Side-chain swaps in a minibinder against a YdhG-like protein

The starting design was a helical minibinder of 71 residues, modelled with its second and third helices lying against the target, a YdhG-like domain-containing protein from Rhodobacterales. All structures were generated by computation, and effects on binding were predicted from them rather than measured.

Target sequence: MARFDTHDAYLASLPDDQRAALETLRAQIRAAAPEADEMFSYGIPAFRVGPGKGPGKRPGKGKVLVGYAAMKQHCGFYVFEGDLVGRFADRLAAFSIAQGAVRFTPDHPIPAALVAQMVAARRAKIG

Starting binder sequence: GEYRRYRRRFRRAKYLARRLLPDSKEALFLINFIEDAFGDDPDAEDLDVPPYLASLFDGALDAMFELIAAA

Predicted starting complex, target first:
Amino acid sequence: MARFDTHDAYLASLPDDQRAALETLRAQIRAAAPEADEMFSYGIPAFRVGPGKGPGKRPGKGKVLVGYAAMKQHCGFYVFEGDLVGRFADRLAAFSIAQGAVRFTPDHPIPAALVAQMVAARRAKIG
Amino acid sequence: GEYRRYRRRFRRAKYLARRLLPDSKEALFLINFIEDAFGDDPDAEDLDVPPYLASLFDGALDAMFELIAAA
């Protein structure tokens, strides 16, 4: 079984350069959305915003904010819903993008200000 | 190896999701995510999957089959 219980455990399993890049991205997300809780969405390390529904309960109504993952040749930053990546397409011109995703590498990370802008935009959208 | 097994599961999940969930943005995201995790290395099918990728495959494929089952 290849599942991780925490972001720390997931990140510790990565190659060194990807771990360092994603630790930086994790810190940037936490700074941009300090109220978010770390969790896993679809096995993807992610952040959730919304009140818990008490101990031992799964509200099913918390909203996934953003997430990240390491792939073989790149890292991904995920905004999950809708057209948000498209709204930033001009500012993301130097990056490969897909539905709900921005691809980057440890040598060419997403600028910190852009991460903050995208997290804030996603945060505003989910209320 | 393990890549071959994940690819077989993914082919089935993708076929079912396209038939049963053609308008699901969630399914589309998961399909694209899993394709990224495979990359474009055709020789990888004989290899075992590193744990950090196996975790992504397991989670995303489980999610795809849960969506399919709820359809």

Binder helix 2 presented Phe29 and Phe33 to a largely nonpolar target surface that included Ile44, Met71, Tyr78 and Phe80, while its Asp36 formed a salt bridge with target Arg103. Helix 3 placed Tyr52 against target Leu14, Pro15 and Ala70, and its Leu53 and Leu56 against target Met71. Both helices met target Tyr42.

Round 1. Gly59Ile replaced a helix 3 glycine that only grazed target Tyr42 and Gly43. With this swap, the binder was predicted to grip the target worse than the starting design did. The isoleucine rested on both residues, but binder Phe29, Phe33 and Leu56 lost contacts with target Ile44 or Ala69, suggesting that the added bulk shifted the helices. Glycine was retained.

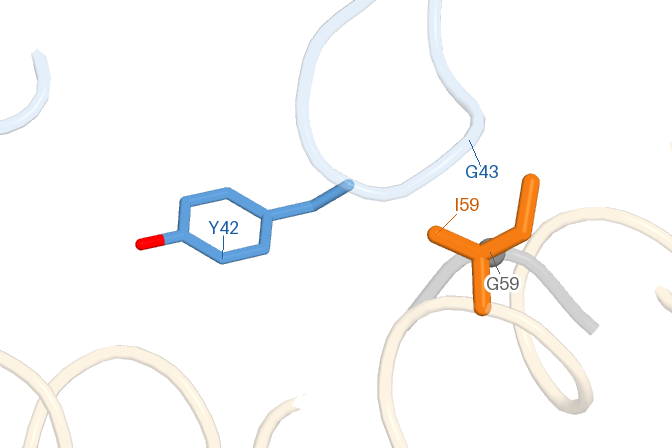
Gly59Ile beside target Tyr42 and Gly43, with the old side chain in gray, the new one in orange and target residues in blue. Throughout, dashed lines are the polar contacts of just the one model drawn; the discussion ignores those that don't recur across predictions.

Round 2. Leu53Thr changed the helix 3 leucine that lay against target Met71 and Lys72. The swap left the predicted hold looser than that of the best design so far and was dropped. Threonine made no lasting target contact, probably because its short, polar side chain could not cover the methionine and the hydrocarbon stem of the lysine.

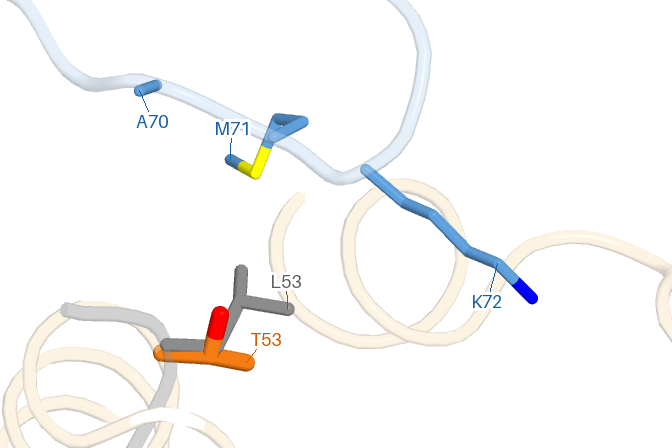
Leu53Thr with target Ala70, Met71 and Lys72.

Round 3. Leu53Pro put proline in place of the same leucine, next to target Met71 and Lys72. The substitution greatly reduced predicted affinity and was not kept. The binder could no longer be placed reliably on the target. Proline lacks a backbone amide hydrogen and restricts backbone geometry, so it may have distorted helix 3 besides removing the leucine's contacts.

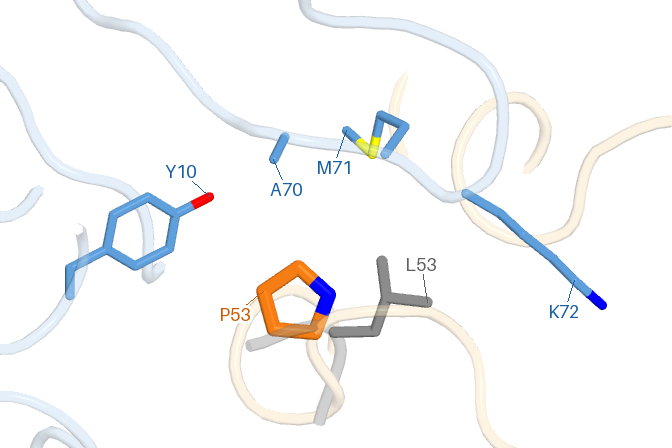
Leu53Pro with target Tyr10, Ala70, Met71 and Lys72.

Round 4. Leu53Asp offered target Met71 and Lys72 an acidic neighbour instead of the leucine. With aspartate, the binder was expected to grip the target far worse, and leucine stayed. No dependable binding arrangement emerged. Any attraction to the lysine was plausibly outweighed by the cost of stripping water from a carboxylate at a nonpolar contact.

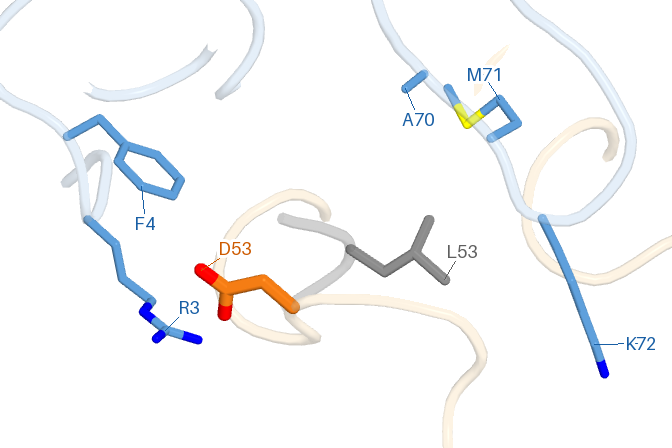
Leu53Asp with target Arg3, Phe4, Ala70, Met71 and Lys72.

Round 5. Lys14Arg altered a helix 1 residue that had no persistent contact with the target. The swap left the modelled hold about as it was and was not carried forward. Arginine did not engage the target either, consistent with a charge-preserving change away from the interface.

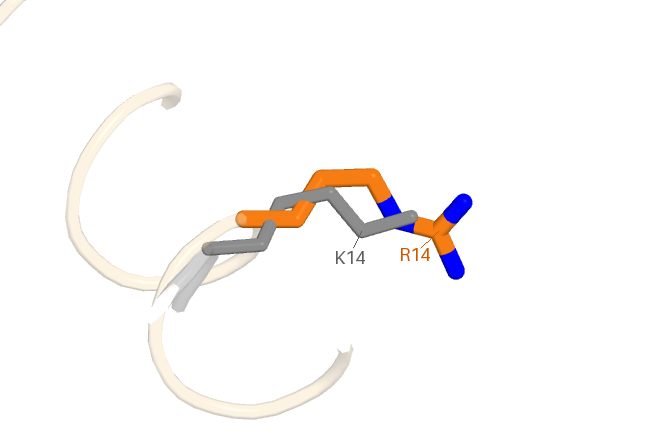
Lys14Arg, with no target residue near enough to be drawn.

Round 6. Phe29Ala, Ala37His and Ala63Arg were made together. Binder Phe29 had touched target Ile44, Tyr78 and Phe80, and the two alanines had touched target Met71 and Tyr42, respectively. The substitutions sharply reduced computed affinity and were discarded. The binder's placement became uncertain. Loss of an aromatic ring and crowding at two small positions could each have contributed, but their effects were not separated.

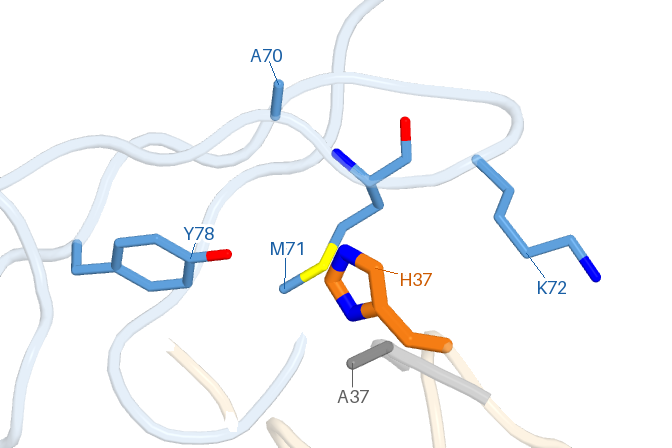
Ala37His, overlaid on the earlier design's pose, with target Ala70, Met71, Lys72 and Tyr78.

Round 7. Asn32Asp in helix 2, Ala44Glu in the following loop and Tyr52Leu in helix 3 were combined. The asparagine had only brushed target Gln99, and the alanine target Lys72, whereas the tyrosine had rested on target Leu14, Pro15 and Ala70. With these swaps, the binder was predicted to grip the target better, and it became the best design so far. Binder Asp32 settled against target Gln99, Glu44 formed a salt bridge with target Lys72, and Leu52 met target Phe4, Tyr10, Leu14 and Ala70. Binder Lys25 also paired with target Asp83. The new charge pairs offered a plausible explanation, although this round isolated none of the swaps.

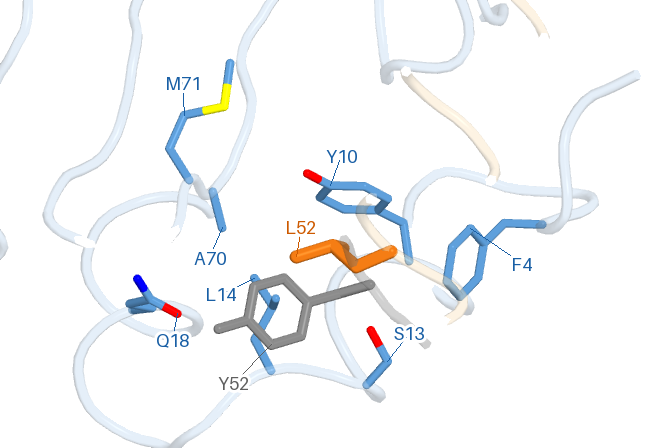
Tyr52Leu among target residues including Phe4, Tyr10, Leu14 and Ala70.

Round 8. Leu52Tyr restored tyrosine where leucine had touched target Phe4, Tyr10, Leu14 and Ala70. The swap left the predicted hold tighter, making this the best design so far, with Asp32 and Glu44 retained. Tyrosine exchanged the contact with target Phe4 for one with Pro15, and binder Tyr6 gained a hydrogen bond to target Arg3, although the binder's Lys25 salt bridge was lost. Aromatic rings often sit well against proline, which may explain the preference. The previous gain had evidently come despite the leucine.

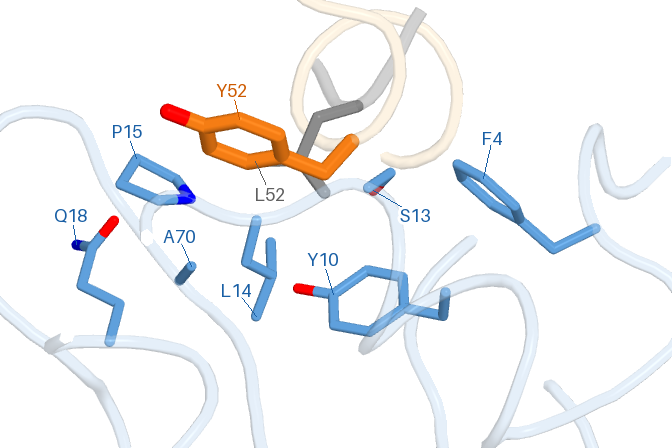
Leu52Tyr among target residues including Tyr10, Leu14, Pro15 and Ala70.

Round 9. Ala37Glu replaced a helix 2 alanine that sat against target Met71. With glutamate, the binder's modelled grip on the target was far worse, and alanine was kept. The new side chain touched target Met71 and Lys72 and hydrogen-bonded to the lysine's backbone, but hydrogen bonds from binder Tyr6 to target Arg3 and from binder Glu26 to target Tyr42 disappeared. Fitting a long, charged group here probably cost more than its local contacts returned.

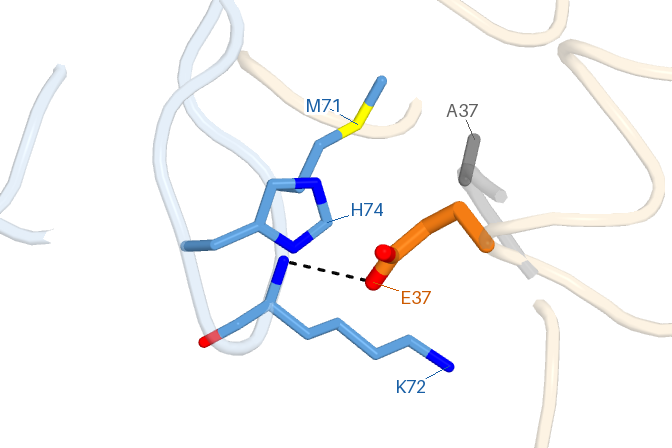
Ala37Glu with target Met71, Lys72 and His74.

Round 10. Phe33Lys changed the helix 2 residue lying among target Tyr42, Ile44, Met71 and Tyr78. The swap left the computed hold far looser and was rejected. Lysine touched only target Tyr78, and binder Ala37 lost its contact with target Met71. A flexible, charged chain was presumably a poor substitute for a broad ring at the centre of this nonpolar surface.

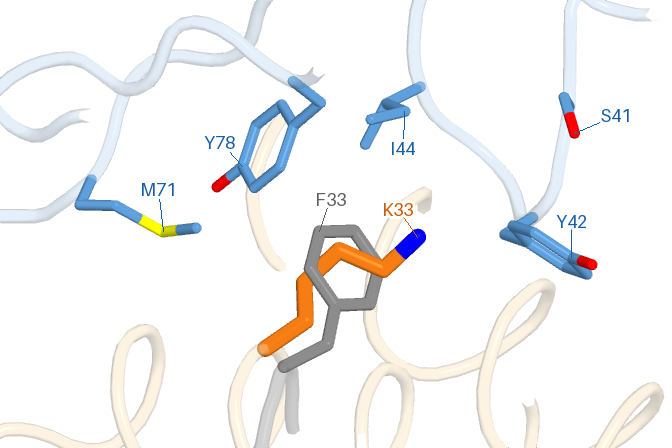
Phe33Lys with target Ser41, Tyr42, Ile44, Met71 and Tyr78.

Round 11. Ala63Leu enlarged a helix 3 residue in contact with target Tyr42. The substitution reduced predicted affinity and was dropped. Leucine still met that tyrosine, but binder Glu26 no longer lay against it, and binder Tyr6 lost its hydrogen bond. The larger side chain may have disturbed the fit of the target ring between the two helices.

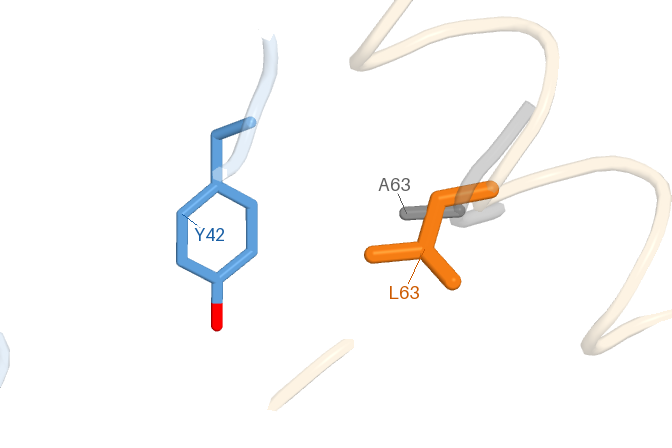
Ala63Leu beside target Tyr42.

Round 12. Leu30Asn, Glu44Gln and Leu56Arg were introduced at once. Binder Leu30 had touched target Tyr42, Glu44 had paired with target Lys72, and Leu56 had covered target Ile44 and Met71. The substitutions greatly reduced expected affinity, and none was kept. No reliable complex was obtained, so the cause could not be traced through contacts. Making two nonpolar contacts polar or charged while neutralizing a salt bridge partner gave several possible reasons.

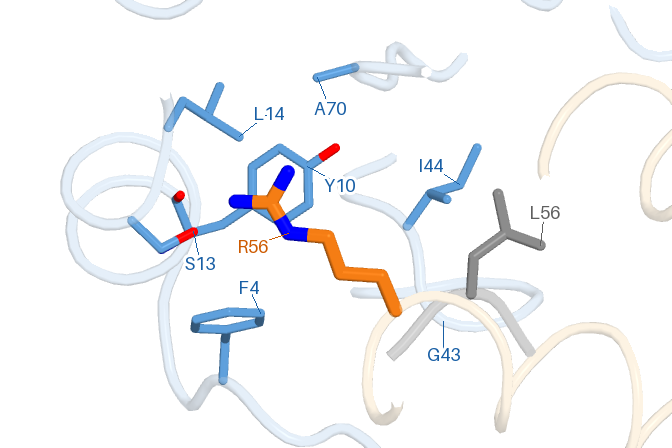
Leu56Arg, overlaid on the earlier design's pose, with target residues including Phe4, Tyr10, Ile44 and Ala70.

Round 13. Glu26Phe replaced the helix 2 glutamate that both lay against target Tyr42 and hydrogen-bonded to it. With phenylalanine, the binder was predicted to grip the target worse, so glutamate remained. The ring still touched the tyrosine but could not supply the hydrogen bond, a likely part of the cost. Binder Phe29 also parted from target Tyr42, and binder Tyr6 and Ala54 from target Arg3.

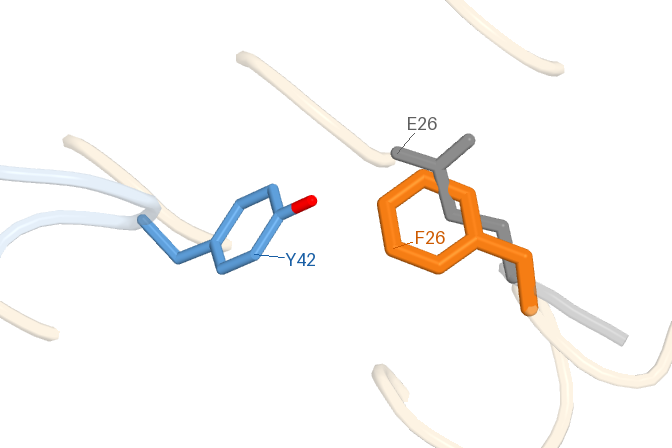
Glu26Phe beside target Tyr42.

Round 14. Lys25Leu, Asp58Gln and Ala60Val were tested together. Binder Asp58 had formed a salt bridge with target Arg3, while binder Lys25 and Ala60 had merely skimmed target Gln99 and Tyr42, respectively. The swaps left the predicted hold far looser than that of the best design so far and were discarded. Leu25 and Val60 remained marginal contacts, Gln58 made no sustained contact, and binder Tyr6 also let go of target Arg3. Losing these links to the arginine may have mattered, though no single swap could be blamed.

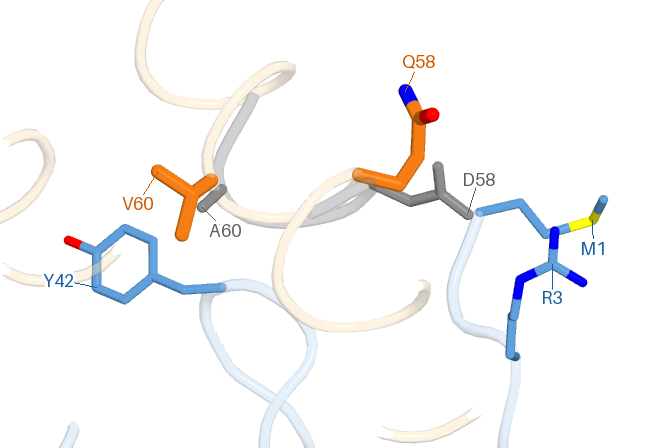
Asp58Gln and Ala60Val with target Met1, Arg3 and Tyr42.

Round 15. Ser55Pro changed a helix 3 serine that touched target Arg3 and Phe4 and hydrogen-bonded to the backbone of target Gly43. The substitution strongly reduced modelled affinity, and serine was retained. Proline lay against the same residues without making the hydrogen bond. That loss, perhaps with strain in the helix, was the likely reason, and binder Tyr3, Tyr6 and Glu26 lost contacts as well.

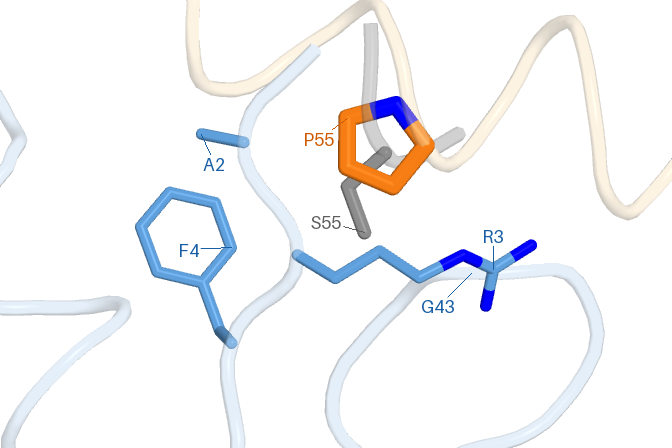
Ser55Pro with target Ala2, Arg3, Phe4 and Gly43.

Round 16. Tyr6Leu, Lys25Glu and Asp36Thr were combined. The tyrosine had hydrogen-bonded to target Arg3, the lysine had grazed target Gln99, and the aspartate had made a hydrogen bond to target His74 and a salt bridge to Arg103. With these swaps, the binder's computed grip was far worse, and they were dropped. Leu6 had no stable target contact, and Glu25 lay near the like-charged target Asp83. Binder Thr36 touched target Met71 and hydrogen-bonded to Arg103, which now paired with binder Asp32. That replacement salt bridge apparently did not offset the repulsion and lost contacts, whose separate costs remained unknown.

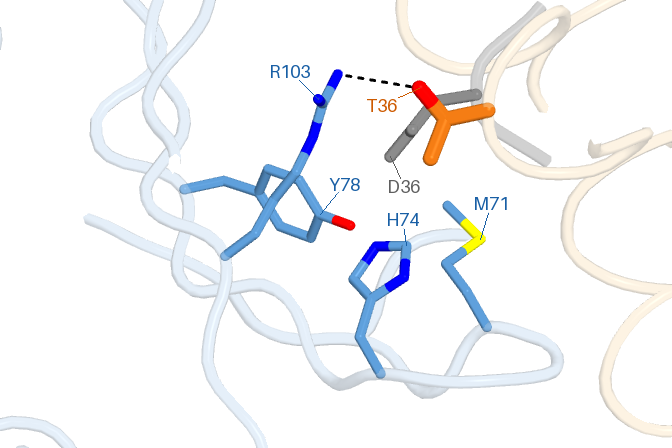
Asp36Thr with target Met71, His74, Tyr78 and Arg103.

Round 17. Leu53Ile, Ala54Gly and Ala60Ile all fell in helix 3. The leucine had touched target Met71 and Lys72, Ala54 had touched target Arg3, and Ala60 had just reached target Tyr42. The swaps left the predicted hold far looser and were not adopted. Binder Ile53 kept only target Met71, Gly54 scarcely reached the arginine, and Ile60 rested on the tyrosine, from which binder Glu26 drew back. Altered packing and glycine's low helix propensity were both plausible causes, but could not be told apart.

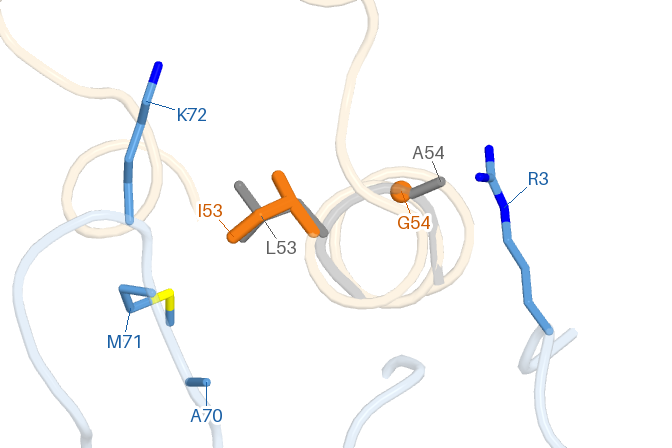
Leu53Ile and Ala54Gly with target Arg3, Ala70, Met71 and Lys72.

The best design overall came from round 8: GEYRRYRRRFRRAKYLARRLLPDSKEALFLIDFIEDAFGDDPDEEDLDVPPYLASLFDGALDAMFELIAAA

It differed from the start only by Asn32Asp and Ala44Glu, yet was predicted to bind far better, with a confidently modelled interface. The salt bridge from binder Glu44 to target Lys72 persisted, whereas Asp32 had no steady contact, but the two swaps were never tested apart.

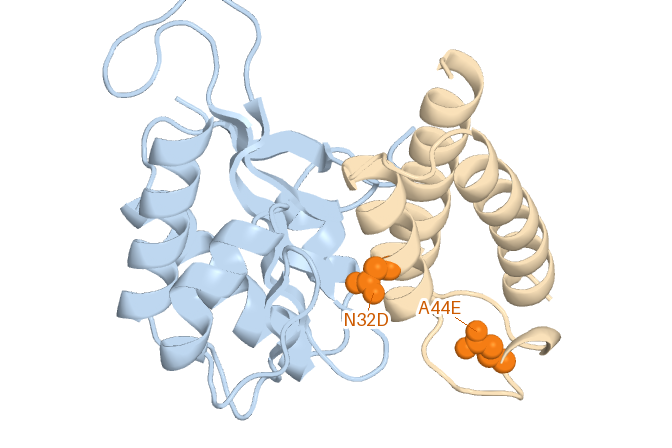
The final complex, with the target in pale blue, the binder in pale orange and side chains that differ from the start as orange spheres.

Taken together, the predictions favored a nonpolar centre over target Ile44, Met71 and Tyr78, with a ring at binder position 33 and leucine at 53, and they preferred tyrosine to leucine at 52, beside target Pro15. Binder Phe29, Leu30 and Leu56 completed this surface, although they were changed only in combinations. Around it, the predictions favored hydrogen bonds from binder Glu26 to target Tyr42 and from binder Ser55 to the backbone of target Gly43. Combined swaps also pointed to acidic residues at binder positions 36, 44 and 58, facing target Arg103, Lys72 and Arg3. Small residues fared better than the larger ones tried at binder positions 37, 59 and 63, even where the larger ones added contacts. The predictions argued against proline at 53 or 55, charge within the nonpolar centre, and extra bulk around target Tyr42.